The target was the global DNA-binding transcriptional dual regulator from Legionella feeleii.

Target sequence: MSPVTETKSQSLMENNSFAQAIESEIRRFEKHDGISLYGLIMETVERALLQTIMNKCLYNQSRAARMLGLSRTNLRLKLRHYFGDKYFKGQVQL

Starting binder sequence: MTLKDLVGLAKLLAKMAKRTPSKKRKRELKDVFEFVMAAFSILKELEEEDEDEDSEAEIEEAEEEFMEYYEEFIEIVEAAS

Backbone model:
Amino acid sequence: MSPVTETKSQSLMENNSFAQAIESEIRRFEKHDGISLYGLIMETVERALLQTIMNKCLYNQSRAARMLGLSRTNLRLKLRHYFGDKYFKGQVQL
Amino acid sequence: MTLKDLVGLAKLLAKMAKRTPSKKRKRELKDVFEFVMAAFSILKELEEEDEDEDSEAEIEEAEEEFMEYYEEFIEIVEAAS
């Protein structure tokens, strides 16, 4: 029995429905005054940016970190935060 | 995500600035727009690496559109100060 939540998130990013996803978040924001607009949009944009950059850099984390102006350590923290183990599956763990 | 996706988001942010009377929310929108501008810059650099003639024209068009929405947005936000 497999969780499919990560697949849904990735499909949303890949569907070229980026503006629709943002607009949906904003409609939720307008209904719930306690939600930070900054956090809602910033996370959505950052997630999409990281996915796009990783694909373009052919998953080269050092190159992606340089393009983002981040240390490799900070990039890896963000990749783990947004995508779990997606970009770490090729690494050997004993 | 493409440069055109970010142009669509810039348009949405300008629309939201017109809609909200709140100075606080306009300031939040400005912080968001500046983050989106940084993202646009990074993605533009990436797309320039895949150079061909059609790509360059599309990049220039997207950037022009993006900056038009940013200028519209700033005019709205600064008028509220």
């Amino acid at each position: 029995m497999s969780p499919v939540t990560e697949t849904k998130s990735q499909s949303l990013m890949e569907n070229n429905s980026f503006a629709q996803a943002i607009e949906s978040e904003i409609r939720r924001f307008e209904k719930h005054d306690g939600i930070s607009l900054y956090g809602l949009i910033m996370e959505t944009v950052e997630r999409a940016l990281l996915q796009t950059i990783m694909n373009k850099c052919l998953y080269n984390q050092s190159r992606a970190a340089r393009m983002l102006g981040l240390s490799r350590t900070n990039l890896r923290l963000k990749l783990r935060h947004y995508f779990g183990d997606k970009y770490f599956k090729g690494q050997v763990q004993l | 995500m493409t440069l055109k996706d970010l142009v669509g988001l810039a348009k949405l942010l300008a629309k939201m600035a017109k809609r909200t009377p709140s100075k606080k929310r306009k300031r939040e929108l400005k912080d968001v727009f500046e983050f989106v501008m940084a993202a646009f810059s990074i993605l533009k650099e990436l797309e320039e690496e895949d150079e061909d003639e059609d790509s360059e024209a599309e990049i220039e068009e997207a950037e022009e559109e993006f900056m038009e929405y940013y200028e519209e947005f700033i005019e709205i936000v600064e008028a509220a100060s």

None of the binders described here was made or assayed, and all structures and effects on binding are computed predictions.

## Trial 1: Asp31Tyr

Asp31Tyr, in the binder's second helix, left predicted binding essentially unchanged. The aspartate had rested against target Tyr38, whereas the tyrosine only grazed target Met42, so the aromatic ring found no substantial new packing. The starting design was retained.

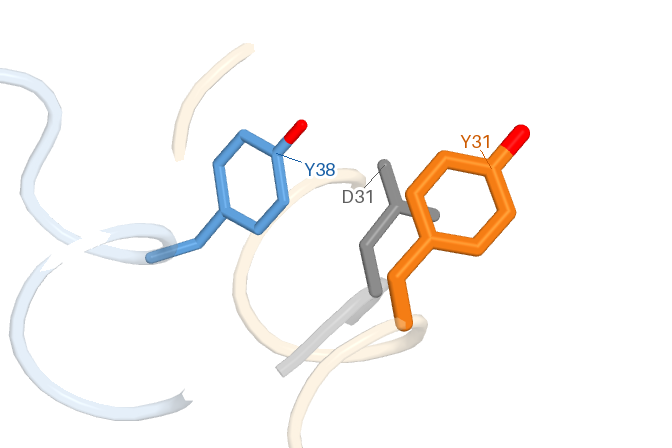
Asp31Tyr beside target Tyr38, with the old side chain in gray, the new one in orange and the target in blue. Dashes in these pictures mark polar contacts in a single prediction; a bond that most other predictions lack is treated as absent in the text.

## Trial 2: Glu49Thr

Glu49Thr, further along the same helix, was expected neither to help nor to hurt, and was not kept. The glutamate had formed a salt bridge with target Arg63, while the short, neutral threonine made no lasting contact. The charge pair apparently contributed little.

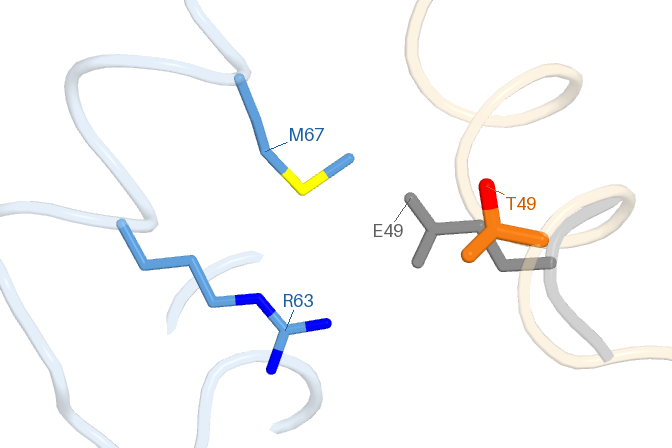
Glu49Thr with target Arg63 and Met67.

## Trial 3: Arg25Ser

With Arg25Ser, in the second helix, predicted affinity stayed about level, and the starting design stood. Serine gave up the arginine's packing against target Phe29. Elsewhere, binder Val32 gained contact with target Met42, and binder Arg19 came near the like-charged target Arg27. These shifts may have offset one another, or each mattered little.

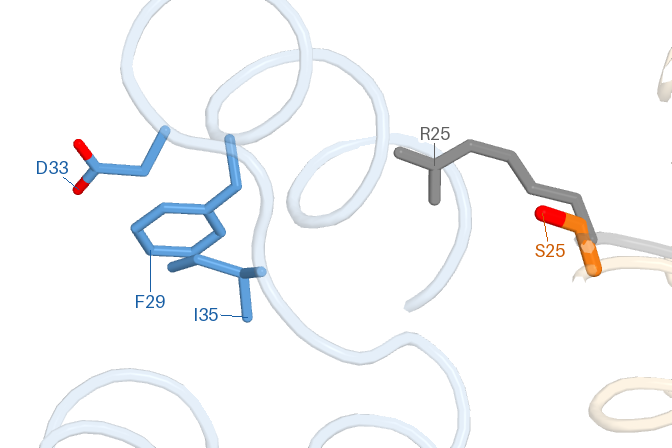
Arg25Ser with target Phe29, Asp33 and Ile35.

## Trial 4: Gly8Ala and Asp50Leu

Gly8Ala and Asp50Leu together gave a better predicted binder, which became the best design so far. In the first helix, glycine had made no steady contact, but alanine's methyl group lay against target Asn16. In the second, leucine replaced the aspartate's salt bridge to target Lys56 with packing against the same residue. Alanine favors helices more than glycine does, and leucine suits the hydrocarbon stem of a lysine. Either could have helped, but neither mutation was tried alone.

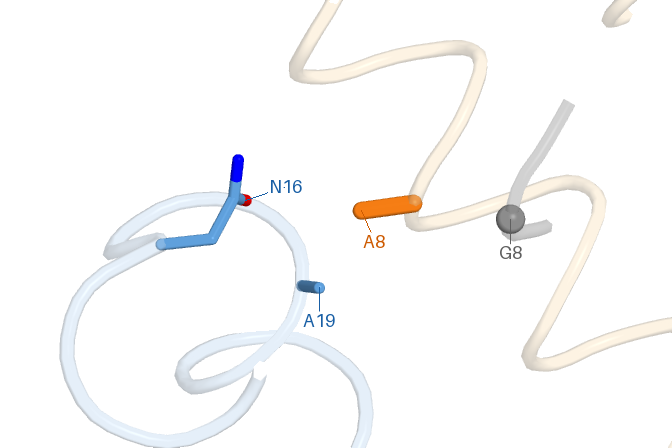
Gly8Ala with target Asn16 and Ala19.

## Trial 5: Leu46Ala

Leu46Ala, in the second helix, was predicted to strengthen binding and was carried forward. The leucine had packed against target Ile53, Lys56 and Met67, which the alanine only brushed. Meanwhile, binder Leu43 gained contact with target Lys56 and binder Lys15 formed a salt bridge with target Glu23, although binder Leu29 lost touch with target Leu37. Removing bulk may have let the binder settle differently against the target's helices.

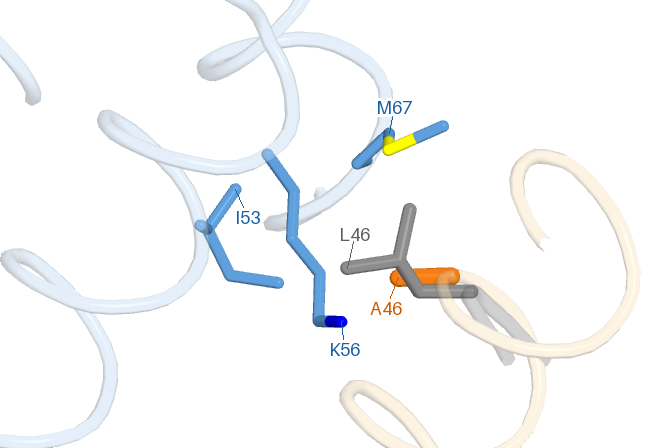
Leu46Ala with target Ile53, Lys56 and Met67.

## Trial 6: Asp31Lys

Asp31Lys made no appreciable difference to predicted affinity and was set aside. In the best design so far, the aspartate only skimmed target Met42, and the lysine did the same. Acidic, aromatic and basic side chains had now fared alike here, suggesting a tolerant position at the edge of the interface.

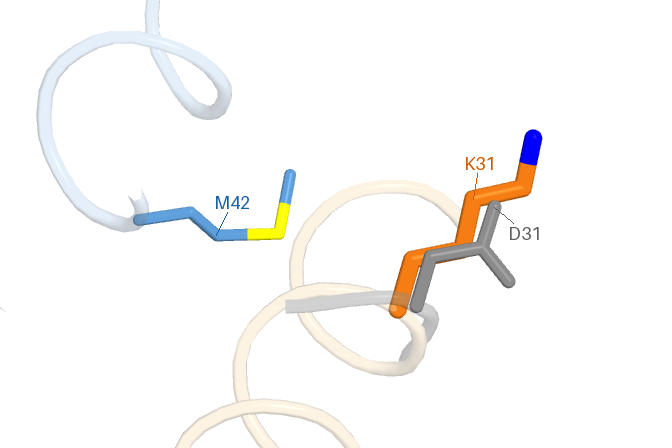
Asp31Lys with target Met42.

## Trial 7: Arg19Phe

Arg19Phe, in the first helix, yielded an equivalent predicted binder and was not adopted. Neither arginine nor phenylalanine held a steady contact with the target, so the added hydrophobic surface seemed to have nothing to bury itself against.

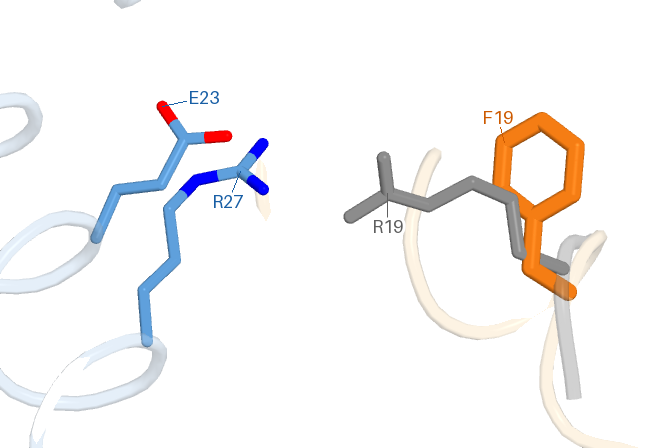
Arg19Phe with target Glu23 and Arg27.

## Trial 8: Met1Leu

Met1Leu, in the loop at the binder's N-terminus, was expected to reduce affinity, and methionine was retained. Both residues packed against target Phe18, Ala48 and Leu49 and made a backbone hydrogen bond to target Thr52, so the contacts did not explain the loss. Possibly the flexible, unbranched methionine fitted this hydrophobic patch better than the branched leucine.

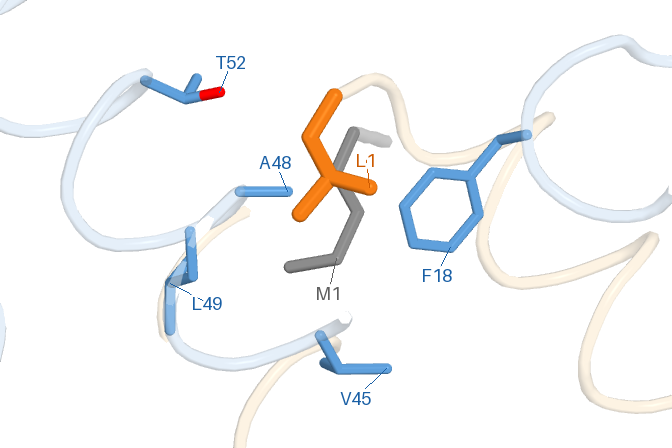
Met1Leu with target Phe18, Val45, Ala48, Leu49 and Thr52.

## Trial 9: Val32Ile and Ala46Tyr

Val32Ile and Ala46Tyr, both in the second helix, were together predicted to weaken binding and were discarded. Isoleucine kept the valine's contacts with target Tyr38, Ile41 and Met42 and added Leu37. Tyrosine packed against target Lys56 and Met67, which alanine had scarcely reached. Binder Ala39 also gained contact with target Leu49, but binder Glu49 came away from target Met67, and binder Leu50 from target Lys56. The larger side chains may have displaced their neighbors. That would agree with the earlier preference for alanine at position 46, though the loss could not be assigned to either mutation.

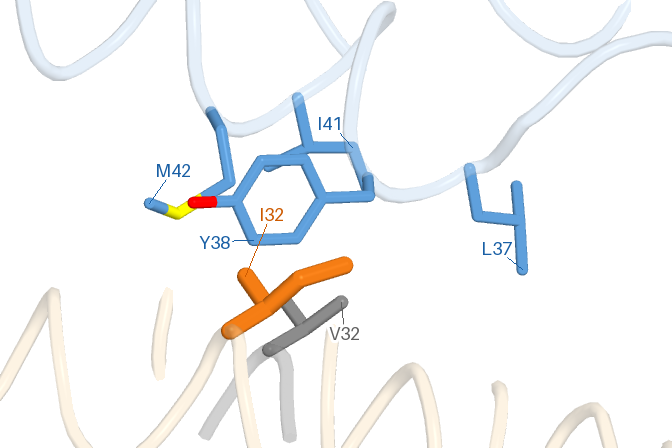
Val32Ile with target Leu37, Tyr38, Ile41 and Met42.

## Trial 10: Leu50Arg

Leu50Arg had little effect on predicted binding, and leucine stayed. The leucine had lain against target Lys56 and Met67, whereas the arginine sat near the like-charged target Arg63, and binder Glu49 also lost its contact with target Met67. These seemingly unfavorable changes did not account for the neutral outcome, which cautioned against crediting the gain in trial 4 to leucine's packing alone.

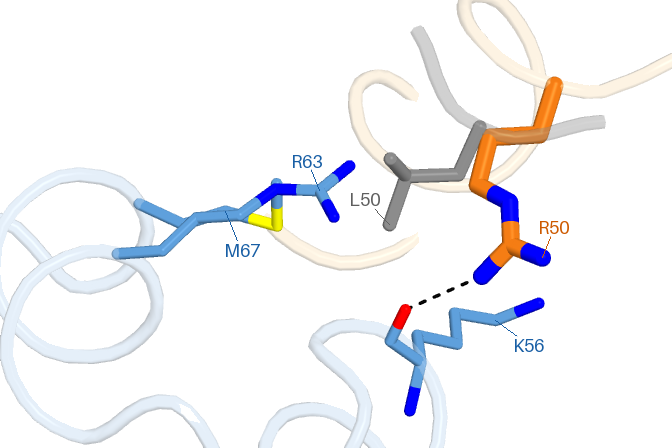
Leu50Arg with target Lys56, Arg63 and Met67.

## Trial 11: Arg25Glu

Reversing a charge with Arg25Glu was expected to leave affinity much as it was, and the mutation was dropped. Both side chains made only glancing contact with target Tyr38. Taken with the earlier serine variant, this suggested that little depended on the length or charge of residue 25.

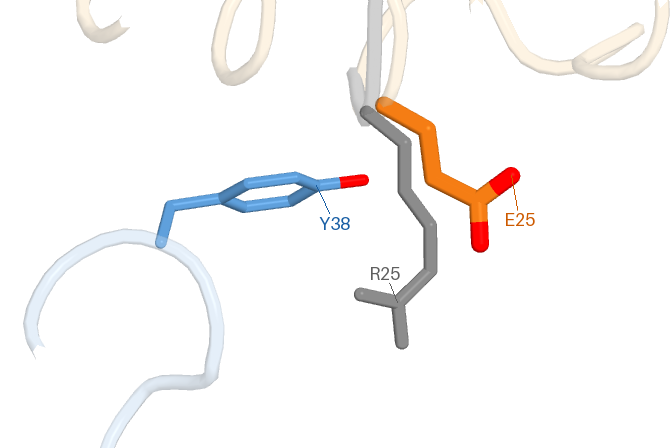
Arg25Glu with target Tyr38.

## Trial 12: Lys15Met

Lys15Met, in the first helix, produced neither a better nor a poorer predicted binder, so lysine remained. Its salt bridge with target Glu23 gave way to methionine packing against target Met13. The hydrophobic contact may have compensated for the charge pair, or both may have been minor.

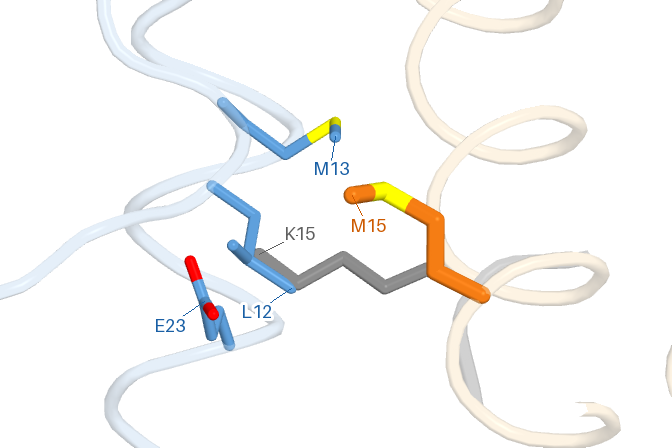
Lys15Met with target Leu12, Met13 and Glu23.

## Trial 13: Val32Ala

Val32Ala was expected to enhance affinity, and the variant became the best design so far. Alanine kept the valine's packing against target Tyr38 and Ile41 but no longer reached Met42. At the same time, binder Arg25, Glu28 and Leu29 all came into contact with target Leu37. The smaller side chain probably let this end of the second helix approach more closely. This reading was consistent with the poorer prediction for the isoleucine variant, although that had also carried Ala46Tyr.

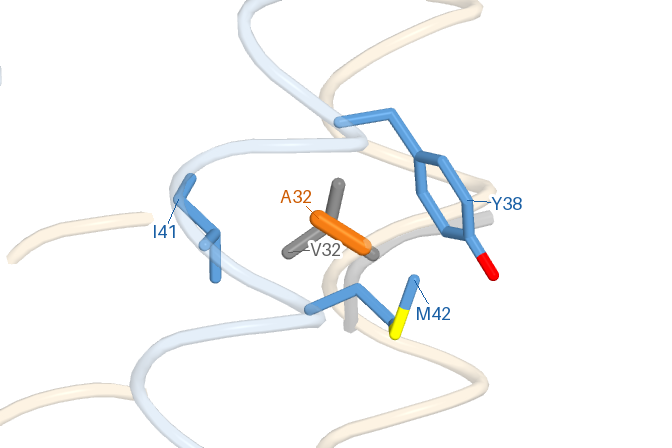
Val32Ala with target Tyr38, Ile41 and Met42.

## Trial 14: Ala38Lys and Glu45Arg

Ala38Lys and Glu45Arg, both in the second helix, jointly left predicted binding about the same and were not carried forward. Neither alanine nor lysine at binder position 38 engaged the target. Arg45 formed a hydrogen bond to the backbone of target Met67, where the glutamate had made no stable contact, but binder Glu47 lost its salt bridge with target Lys56. One polar interaction may simply have been traded for another.

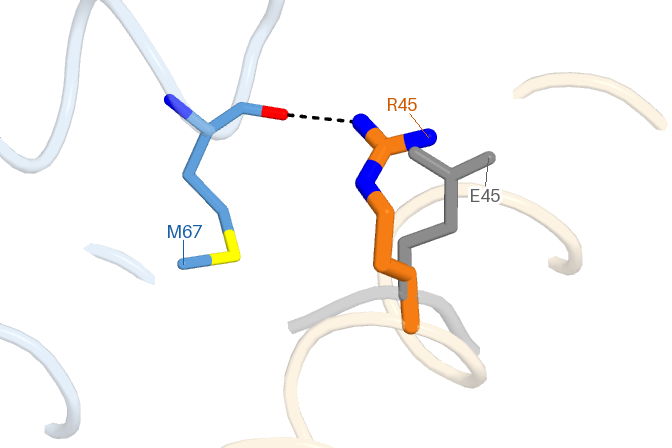
Glu45Arg with target Met67.

## Trial 15: Met1Leu

Met1Leu, now made in the design containing Ala32, was again expected to hurt and was rejected. Leucine preserved the methionine's packing with target Phe18, Ala48 and Leu49 and the backbone hydrogen bond to target Thr52, while binder Leu43 lost contact with target Lys56. The same result in both backgrounds supported a preference for methionine, though the local contacts still did not reveal why.

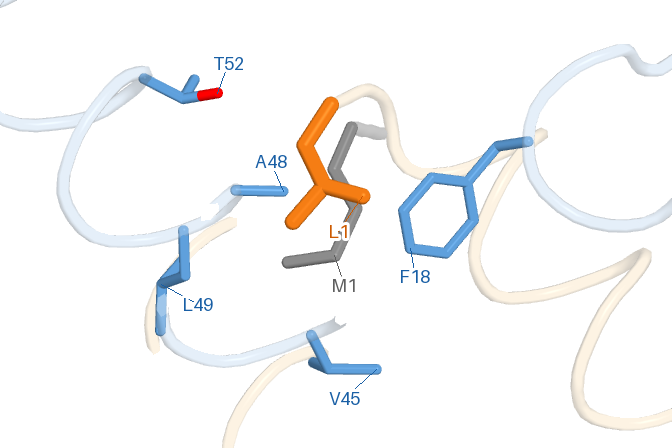
Met1Leu with target Phe18, Val45, Ala48, Leu49 and Thr52.

## Trial 16: Asp52Gly

Asp52Gly, in the loop after the second helix, was predicted to be neutral for binding and was not retained. Neither residue touched the target consistently, which probably explained why the lost charge and added flexibility mattered so little.

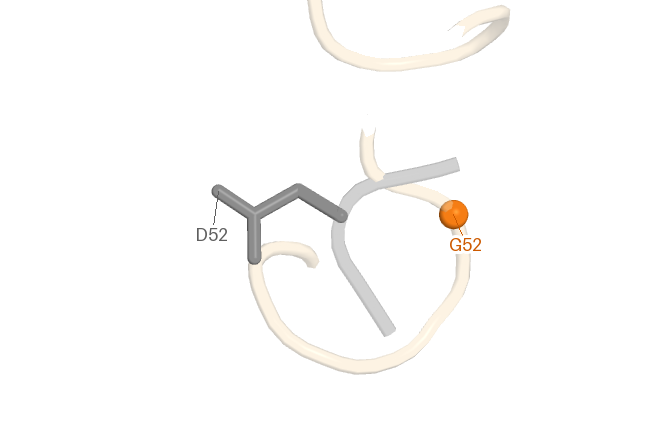
Asp52Gly, with no target residue near enough to be drawn.

## The resulting design

The best design overall came from trial 13 and carried Gly8Ala, Val32Ala, Leu46Ala and Asp50Leu. It was a far better predicted binder than the starting design, and its interface was modelled with confidence.

Final binder sequence: MTLKDLVALAKLLAKMAKRTPSKKRKRELKDAFEFVMAAFSILKEAEEELEDEDSEAEIEEAEEEFMEYYEEFIEIVEAAS

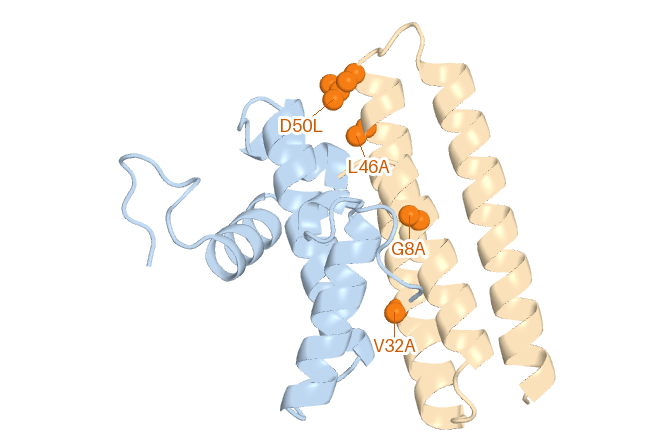
The whole final complex, with the target in pale blue, the binder in pale orange and the side chains that differ from the start as orange spheres.

The predictions favored a largely hydrophobic binder face laid against the target's helices. Binder Met1 covered target Phe18, Ala48 and Leu49, while Leu9, Leu12 and Met16 in the first helix met target Ile22, Glu23, Ile26 and Leu37. In the second helix, Phe35 lay against target Met42, Val45 and Glu46, and Ile42 against target Leu49 and Leu68. Of these binder residues only Met1 was varied, so the roles of the others were inferred from the modelled structure. Near the end of that helix, Leu43 and Leu50 packed against target Lys56, and Glu47 and Glu49 paired with target Lys56 and Arg66.

The clearest preferences were for methionine over leucine at position 1 and for alanine at positions 32 and 46, where small side chains appeared to let neighboring residues reach the target. Ala8 and Leu50 were favored only as a pair, and the substitutions tried at binder positions 15, 19, 25, 31, 49 and 52 mattered little. The predictions thus favored keeping Met1 and the hydrophobic face, avoiding bulk at positions 32 and 46, and expecting little from changes of charge around the rim.